Researcher: The target is an SLH domain-containing protein from Eubacteriales, possibly just one domain of it: MTRGMVVTVIARLAGENTDGGANWYDKGCAWAVANGVSDGTDPNGSITREQLAAMLYRYCGSPAASGGLSTYADAASVSAFASDAMQWCVNNGIINGMDGLLNPQGQATRAQVSAMFARYIRMAAAK

The starting design is a 64-residue minibinder: DLDFDIDAWDDLSDAELFEVGKRLRREARRNNRLLERIFQMVQSVLQFKDANNDFAVTEADFDD

Predicted starting complex, target first:
Amino acid sequence: MTRGMVVTVIARLAGENTDGGANWYDKGCAWAVANGVSDGTDPNGSITREQLAAMLYRYCGSPAASGGLSTYADAASVSAFASDAMQWCVNNGIINGMDGLLNPQGQATRAQVSAMFARYIRMAAAK
Amino acid sequence: DLDFDIDAWDDLSDAELFEVGKRLRREARRNNRLLERIFQMVQSVLQFKDANNDFAVTEADFDD
């Protein structure tokens, strides 16, 4: 999935109408910038798993995070910008890892994006 | 409510995720607001055509 696709899905989860614009991603990207979710750049670039985590984390208001990455063999591959987001996703079960790996630099598949967002939606509904 | 094993989704193909979307829509029609939100999210994820998705889907394509 691309970065533009992901911000459009998040904007729709927030109740925004993303139809229109000069490009299909324009309204989702503008929403993401206005809400601090993304810088609106590289809308056609493939999203990594850690970028996906960072966007969802920011959408939720950048809540407190409390470690949990050190048990994953590839924790050192998590970029500094995504460290708190990845911790938060792990703390809340939004990311459960795969074979002991976070795979933060891996491109997120549609199924992986859907799994993370479904876990978030379920968690949000429980409040 | 019907439990969905979301942890099984991480390894799905786009076509397998589409089958999950059809199931979500059927179960959401039983007045399940949680599944309706999850269905609408999955539908949005699958509506975009790219190099890894050989078909574009619309909401109507999930009616089965």
């Amino acid at each position: 999935m691309t970065r533009g696709m992901v911000v459009t899905v998040i904007a729709r989860l927030a109740g925004e109408n993303t139809d229109g614009g000069a490009n299909w991603y324009d309204k989702g990207c503008a929403w993401a910038v206005a809400n601090g979710v993304s810088d609106g750049t590289d809308p056609n670039g493939s999203i990594t798993r850690e970028q996906l985590a960072a966007m969802l984390y920011r959408y939720c208001g950048s809540p407190a995070a409390s470690g949990g990455l050190s048990t994953y063999a590839d924790a050192a591959s998590v970029s500094a910008f995504a460290s708190d987001a990845m911790q938060w996703c792990v703390n809340n079960g939004i990311i459960n890892g795969m074979d002991g790996l976070l795979n933060p630099q891996g491109q997120a598949t549609r199924a992986q994006v859907s799994a993370m967002f479904a876990r978030y939606i379920r968690m949000a509904a429980a409040k | 409510d019907l439990d969905f094993d979301i942890d099984a989704w991480d390894d799905l193909s786009d076509a397998e995720l589409f089958e999950v979307g059809k199931r979500l829509r059927r179960e959401a029609r039983r007045n399940n607001r949680l599944l309706e939100r999850i269905f609408q999210m999955v539908q949005s994820v699958l509506q975009f055509k790219d190099a890894n998705n050989d078909f574009a889907v619309t909401e109507a394509d999930f009616d089965d």

What is the site like?

Modeller: It is mostly helical. Nonpolar target residues, including Met5, Val9, Leu13, Ala115, Phe117, Ala118 and Ile121, lie among the positively charged Arg12, Arg110, Arg119 and Arg122. All structures and binding outcomes here are computed predictions, not measurements.

Researcher: Does L2P give the target a stronger partner than the starting design?

Modeller: Yes, a stronger predicted partner, and it becomes the running best. Neither leucine nor proline at this binder loop position touches the target consistently, so contacts don't explain the gain.

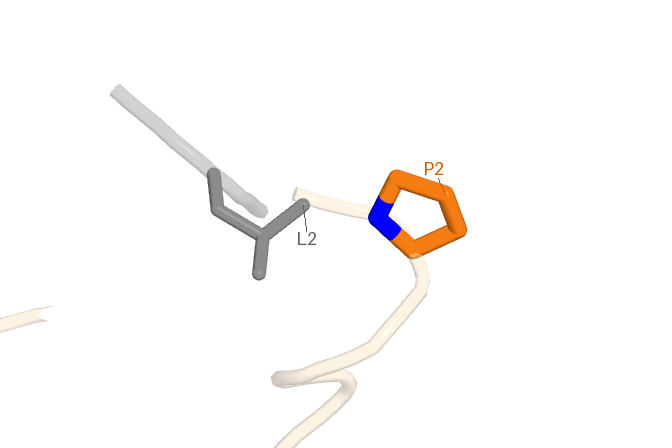
L2P is overlaid on the new pose, old side chain gray and new orange, with no target residue (blue in close-ups) near enough to draw. These views use one predicted model apiece and draw its polar contacts as dashes; the text follows the consensus of the predictions, so the two can differ.

Researcher: Do D7Q, M41F and V45M make this a weaker binder?

Modeller: Yes, it is predicted to be weaker and is dropped. In binder helix 1, Gln7 loses aspartate's salt bridge to target Arg119 and hydrogen bond to Asn96. In helix 3, Phe41 trades target Leu13, Ala118 and Ile121 for Val9 and Val113, while Met45 adds Val113. Lost charge pairing or shifted packing could be responsible.

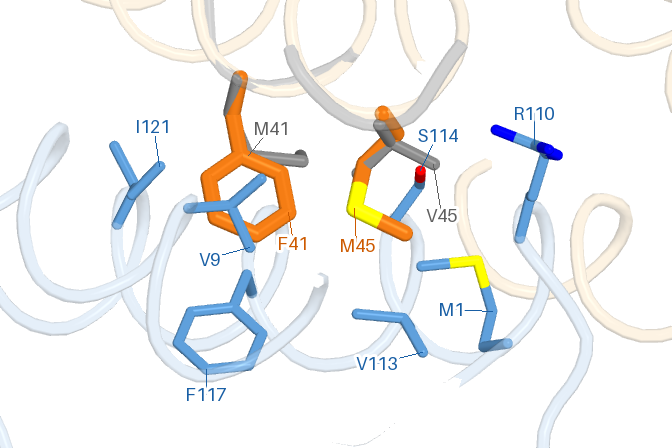
M41F and V45M are shown with target Met1, Val9, Arg110, Val113 and Phe117.

Researcher: Tell me whether the M41I, Q47S and N53D variant gains or loses affinity.

Modeller: Neither; predicted affinity is about the same, so the running best stays. Binder Ile41 keeps most of methionine's nonpolar packing, and Ser47 hydrogen-bonds to target Arg12. Binder Asp53 finds no lasting partner, and Arg37 loses its hydrogen bond to the target's Leu13 backbone.

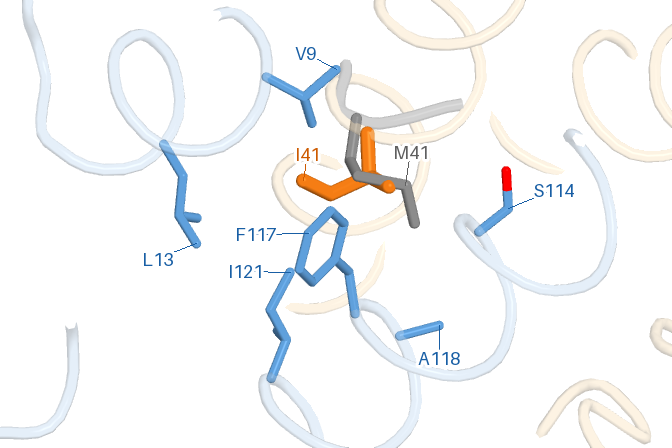
M41I is shown with target Leu13, Ser114, Phe117, Ala118 and Ile121.

Researcher: Is it true that I6T, L12K and S44N would leave binding unaffected?

Modeller: No, modelled binding drops sharply, and none is kept. Binder Thr6 gains hydrogen bonds to target Arg119 but loses isoleucine's packing against Ala118. Binder Asn44 hydrogen-bonds to target Arg12, while loop position 12 still only grazes Ala111. The new polar contacts may not repay the lost nonpolar cover, though no replacement is isolated.

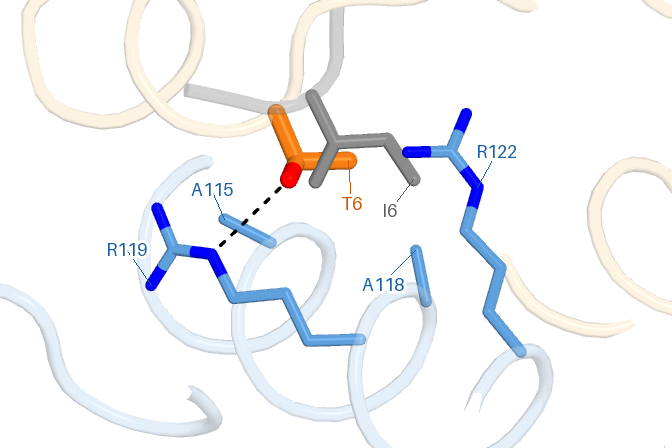
I6T is shown with target Ala115, Ala118, Arg119 and Arg122.

Researcher: Do N31G, M41P and A56S give the target a stronger partner?

Modeller: Yes, a stronger one in the predictions, and it becomes the running best. Binder Pro41 retains only target Phe117 and Ile121 from methionine's contacts, and loop positions 31 and 56 stay off the interface. Proline might reshape helix 3 favorably, but the reduced packing doesn't explain the gain.

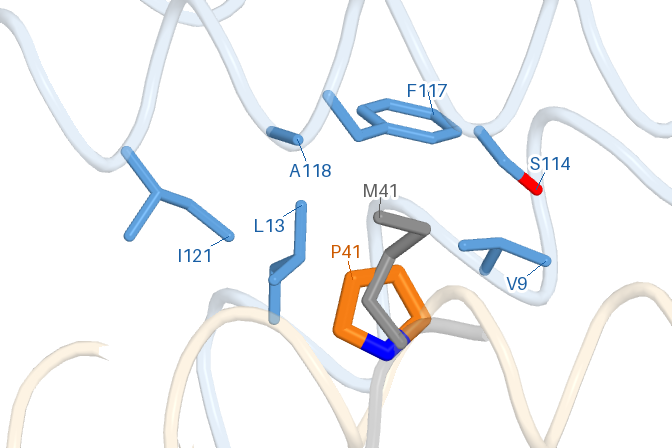
M41P is shown with target Leu13, Ser114, Phe117, Ala118 and Ile121.

Researcher: Do D11I, D14S and R37L weaken the binder?

Modeller: Yes, predicted binding is far weaker, with no reliable pose, so they are discarded. Previously, binder Asp14 in helix 2 paired with target Arg110, Arg37 lay against target Ile121, and Asp11 brushed target Met98. Removing acids beside an arginine-rich site may contribute.

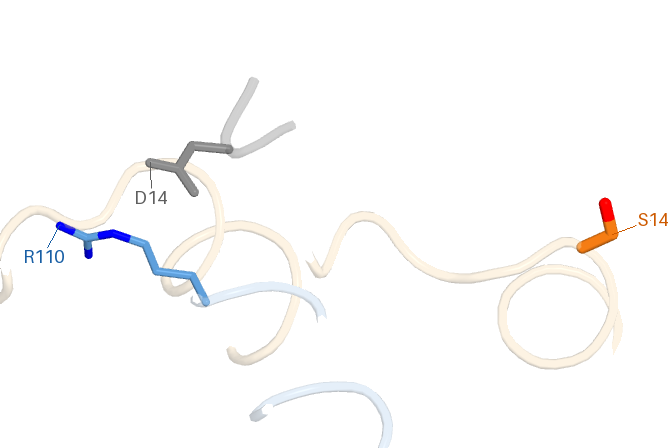
D14S is overlaid on the earlier pose beside target Arg110.

Researcher: Does the D10W, L17Q and P41I variant gain or lose affinity?

Modeller: It loses much of its predicted affinity, cannot be placed confidently and is dropped. Binder Asp10 had paired with target Arg119, and Leu17 had covered target Arg110, Ala111 and Ser114. Isoleucine at 41 was tolerated earlier, so suspicion falls on losing the acid at 10 or making 17 polar.

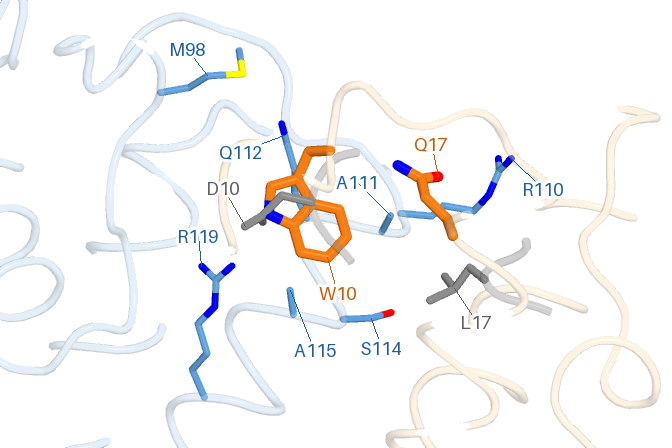
D10W and L17Q are shown with target Met98, Arg110, Ala111, Ser114 and Arg119.

Researcher: Would N53D alone leave binding unaffected?

Modeller: Yes, computed binding is essentially unaffected, and the running best stands. Binder Asn53 only skims target Arg110 from its loop, whereas aspartate forms a salt bridge. The cost of stripping water from the charges may offset their attraction.

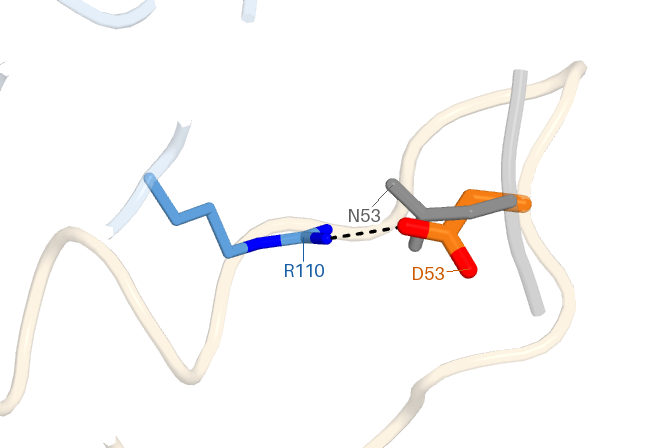
N53D is shown with target Arg110.

Researcher: Do V42T, V45N and F48V make a stronger partner than the running best?

Modeller: No, a far weaker one is predicted, without a dependable pose, and it is set aside. Binder Val45 had rested against target Met1 and Arg110, and loop residue Phe48 against target Met5, Thr8 and Trp24; both made backbone hydrogen bonds to Arg110. Binder Val42 was marginal. A polar 45 and a smaller 48 plausibly leave this patch poorly covered.

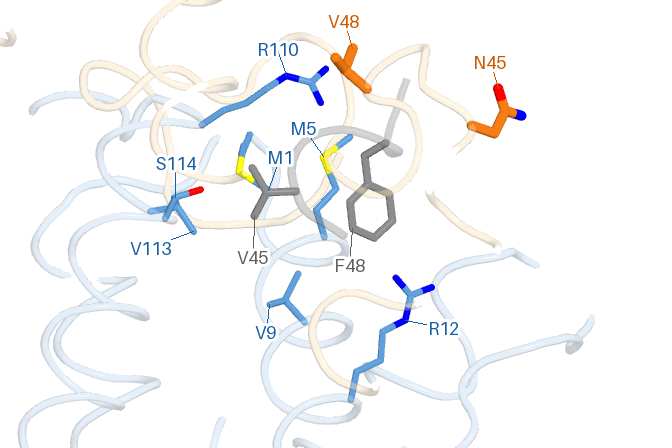
F48V and V45N are overlaid on the earlier pose near target Met1, Met5, Val9 and Arg110.

Researcher: Do D11A, L46Y and K49Q make this a weaker binder?

Modeller: Yes, much weaker as modelled, so none carries forward. The original residues only brushed the target: Asp11 at its Met98, Leu46 at Arg110, and Lys49 at Met5 and Arg110. The variant has no trustworthy pose, and such light contacts don't explain so large a loss.

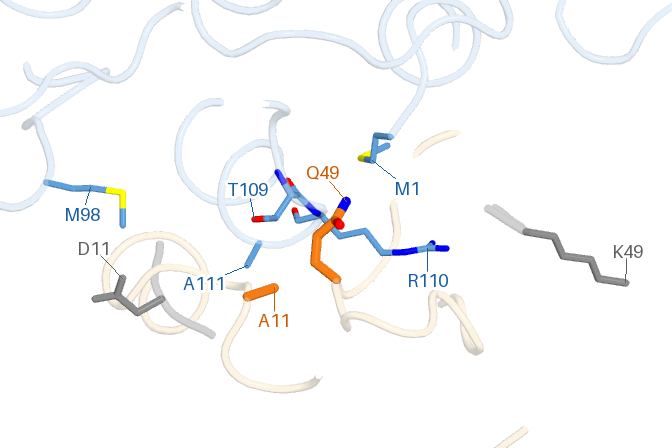
K49Q and D11A are overlaid on the earlier pose near target Met1, Met98 and Arg110.

Researcher: Tell me whether the W9I, V42L and L46E variant gains or loses affinity.

Modeller: It loses predicted affinity heavily and is discarded, its placement uncertain. Binder Trp9 in helix 1 had spanned target Ser114, Ala115 and Ala118, while Val42 and Leu46 were peripheral. Those small target residues may need a broad ring over them, though the other replacements could contribute.

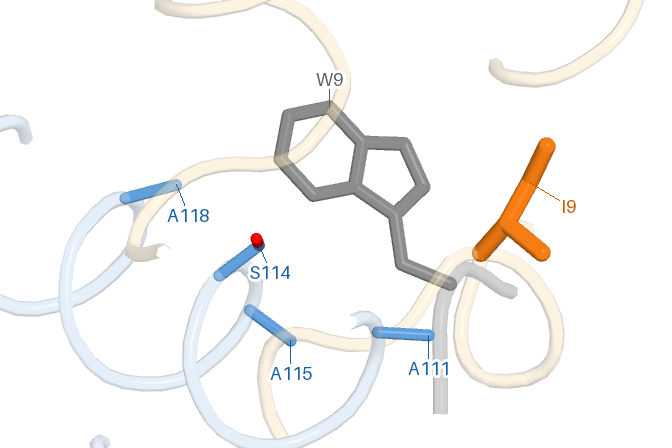
W9I is overlaid on the earlier pose with target Ala111, Ser114, Ala115 and Ala118.

Researcher: Is it true that D10E, Q47S and A60S would leave binding unaffected?

Modeller: Yes, essentially no change is predicted, so they aren't adopted. Binder Glu10 keeps the salt bridge to target Arg119, adds one to Arg49 and exchanges packing at Met98 for Gln112. Binder positions 47 and 60 make no stable contact. Either acid seems to serve at 10.

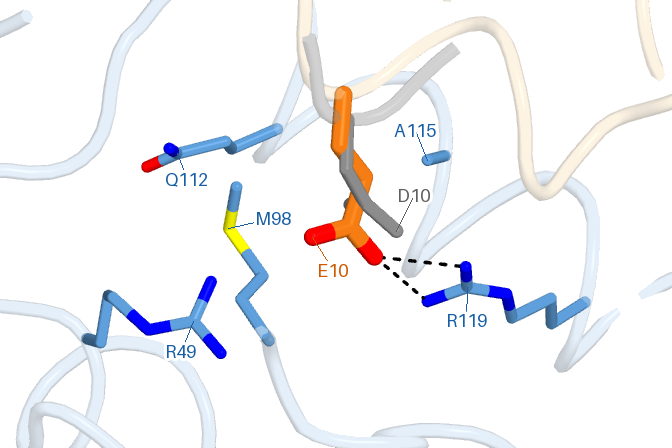
D10E is shown with target Arg49, Met98, Gln112 and Arg119.

Researcher: Do P41L, Q43F and F48Q give the target a stronger partner?

Modeller: No, an equivalent one is expected, and the running best remains. Binder Leu41 adds packing against target Ser114 and Ala118, while position 43 stays uninvolved. Binder Gln48 loses target Trp24 but reaches Met1 and Val9, keeping Met5, Thr8 and the backbone hydrogen bond to Arg110. A ring at 48 thus appears dispensable in this combination.

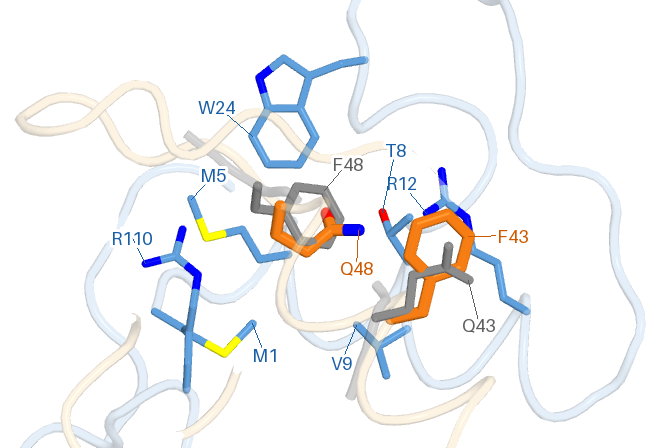
F48Q and Q43F are shown with target Met1, Met5, Thr8, Val9, Trp24 and Arg110.

Researcher: Do D14N, E27A and N53D weaken the binder?

Modeller: No, it is predicted to be stronger and becomes the running best. Binder Asn14 gives up the salt bridge to target Arg110, Asp53 forms one, and position 27 remains off the interface. Binder Phe55 now leans on Arg110, and Asn52 hydrogen-bonds to target Ser46. N53D alone was neutral, so the benefit may come from shifting Arg110's partner from helix 2 to the loop, though E27A could matter too.

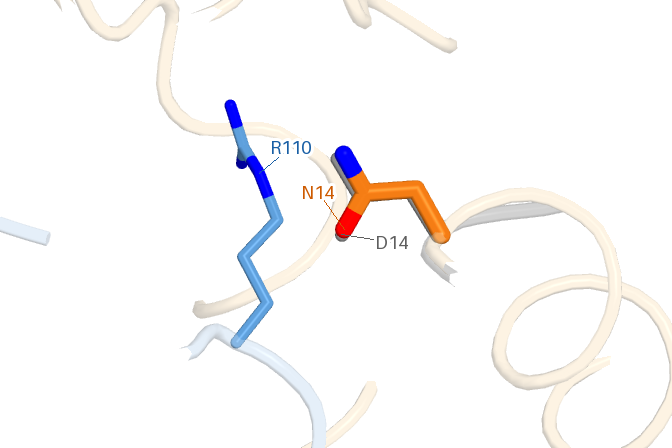
D14N is shown with target Arg110.

Researcher: Does the N14D, I38Y and Q40R variant gain or lose affinity?

Modeller: It loses predicted affinity and isn't kept. Binder Asp14 regains its salt bridge to target Arg110, Tyr38 adds target Arg122 to isoleucine's contacts, and Arg40 loses glutamine's faint touch on target Arg12 and Leu13. However, binder Leu34 leaves target Ile121, and binder Asp50 and Asn52 lose hydrogen bonds. Tyrosine's bulk or competition for Arg110 may disturb the fit.

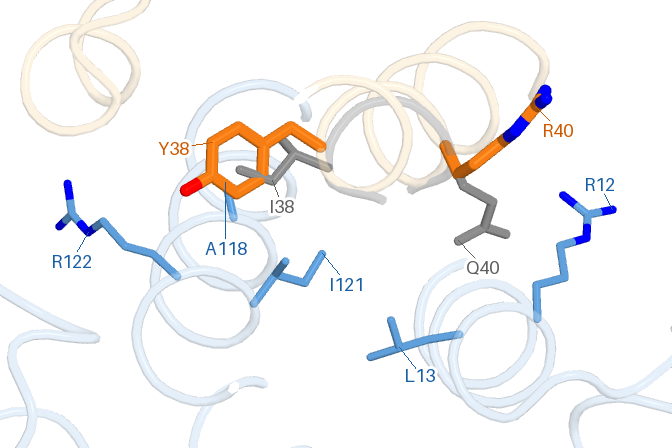
I38Y and Q40R are shown with target Arg12, Leu13, Ala118, Ile121 and Arg122.

Researcher: Would W9F leave binding unaffected?

Modeller: No, predicted binding drops, so tryptophan stays. Binder Phe9 still covers target Ala115 and Ala118 but misses Ser114. Binder Ile6 and Leu17 also lose packing against target Ala115 and Ala111, respectively. New polar contacts to target Arg119 and Arg122 apparently don't make up for the smaller ring.

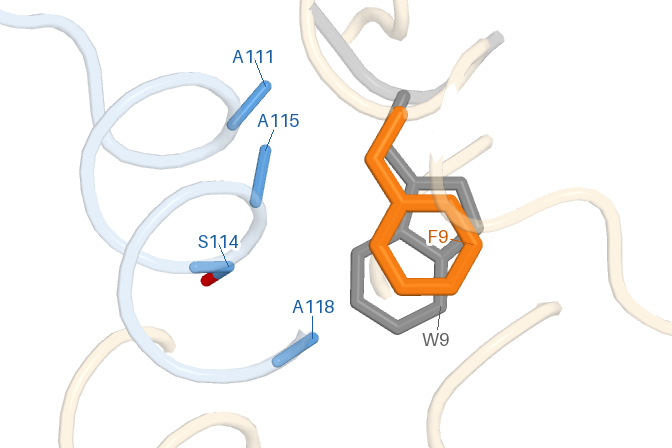
W9F is shown with target Ala111, Ser114, Ala115 and Ala118.

Researcher: Which design is best overall?

Modeller: The one carrying L2P, D14N, E27A, N31G, M41P, N53D and A56S. It has a confidently modelled interface and is predicted to bind far better than the start: DPDFDIDAWDDLSNAELFEVGKRLRRAARRGNRLLERIFQPVQSVLQFKDANDDFSVTEADFDD

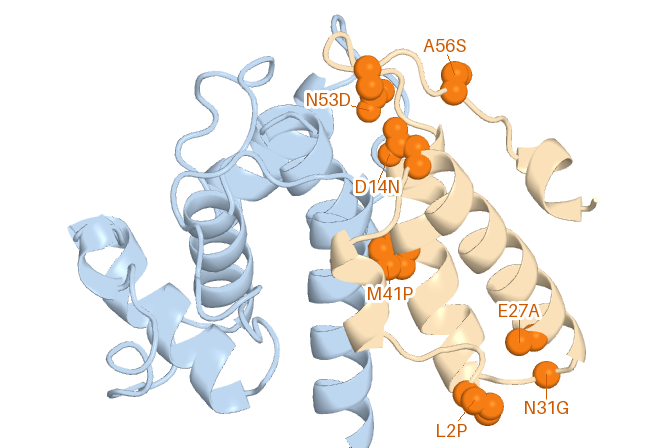
The final complex shows the target in pale blue and the binder in pale orange, with replaced side chains as orange spheres.

Researcher: What does this target want from a binder?

Modeller: The predictions favor nonpolar cover along the target helix from Arg110 to Ile121, supplied by binder Ile6, Trp9, Leu17, Leu34 and Ile38. The clearest preference is for tryptophan at 9, since most other evidence comes from combined replacements. Binder position 41 accommodates proline, methionine, isoleucine or leucine. Binder Val45 and either phenylalanine or glutamine at 48 cover the patch around target Met1 and Met5, with backbone hydrogen bonds to Arg110.

They also favor acids at binder 7 and 10 facing target Arg119, and binder Asp53 facing target Arg110 alongside a neutral Asn14. They argue against shrinking binder 9, making 6, 17 or 45 polar, and, tentatively, placing aromatics at 38 or 41. An extra salt bridge alone need not improve predicted binding, and lightly contacting positions such as 11, 46 and 49 are not necessarily free to change.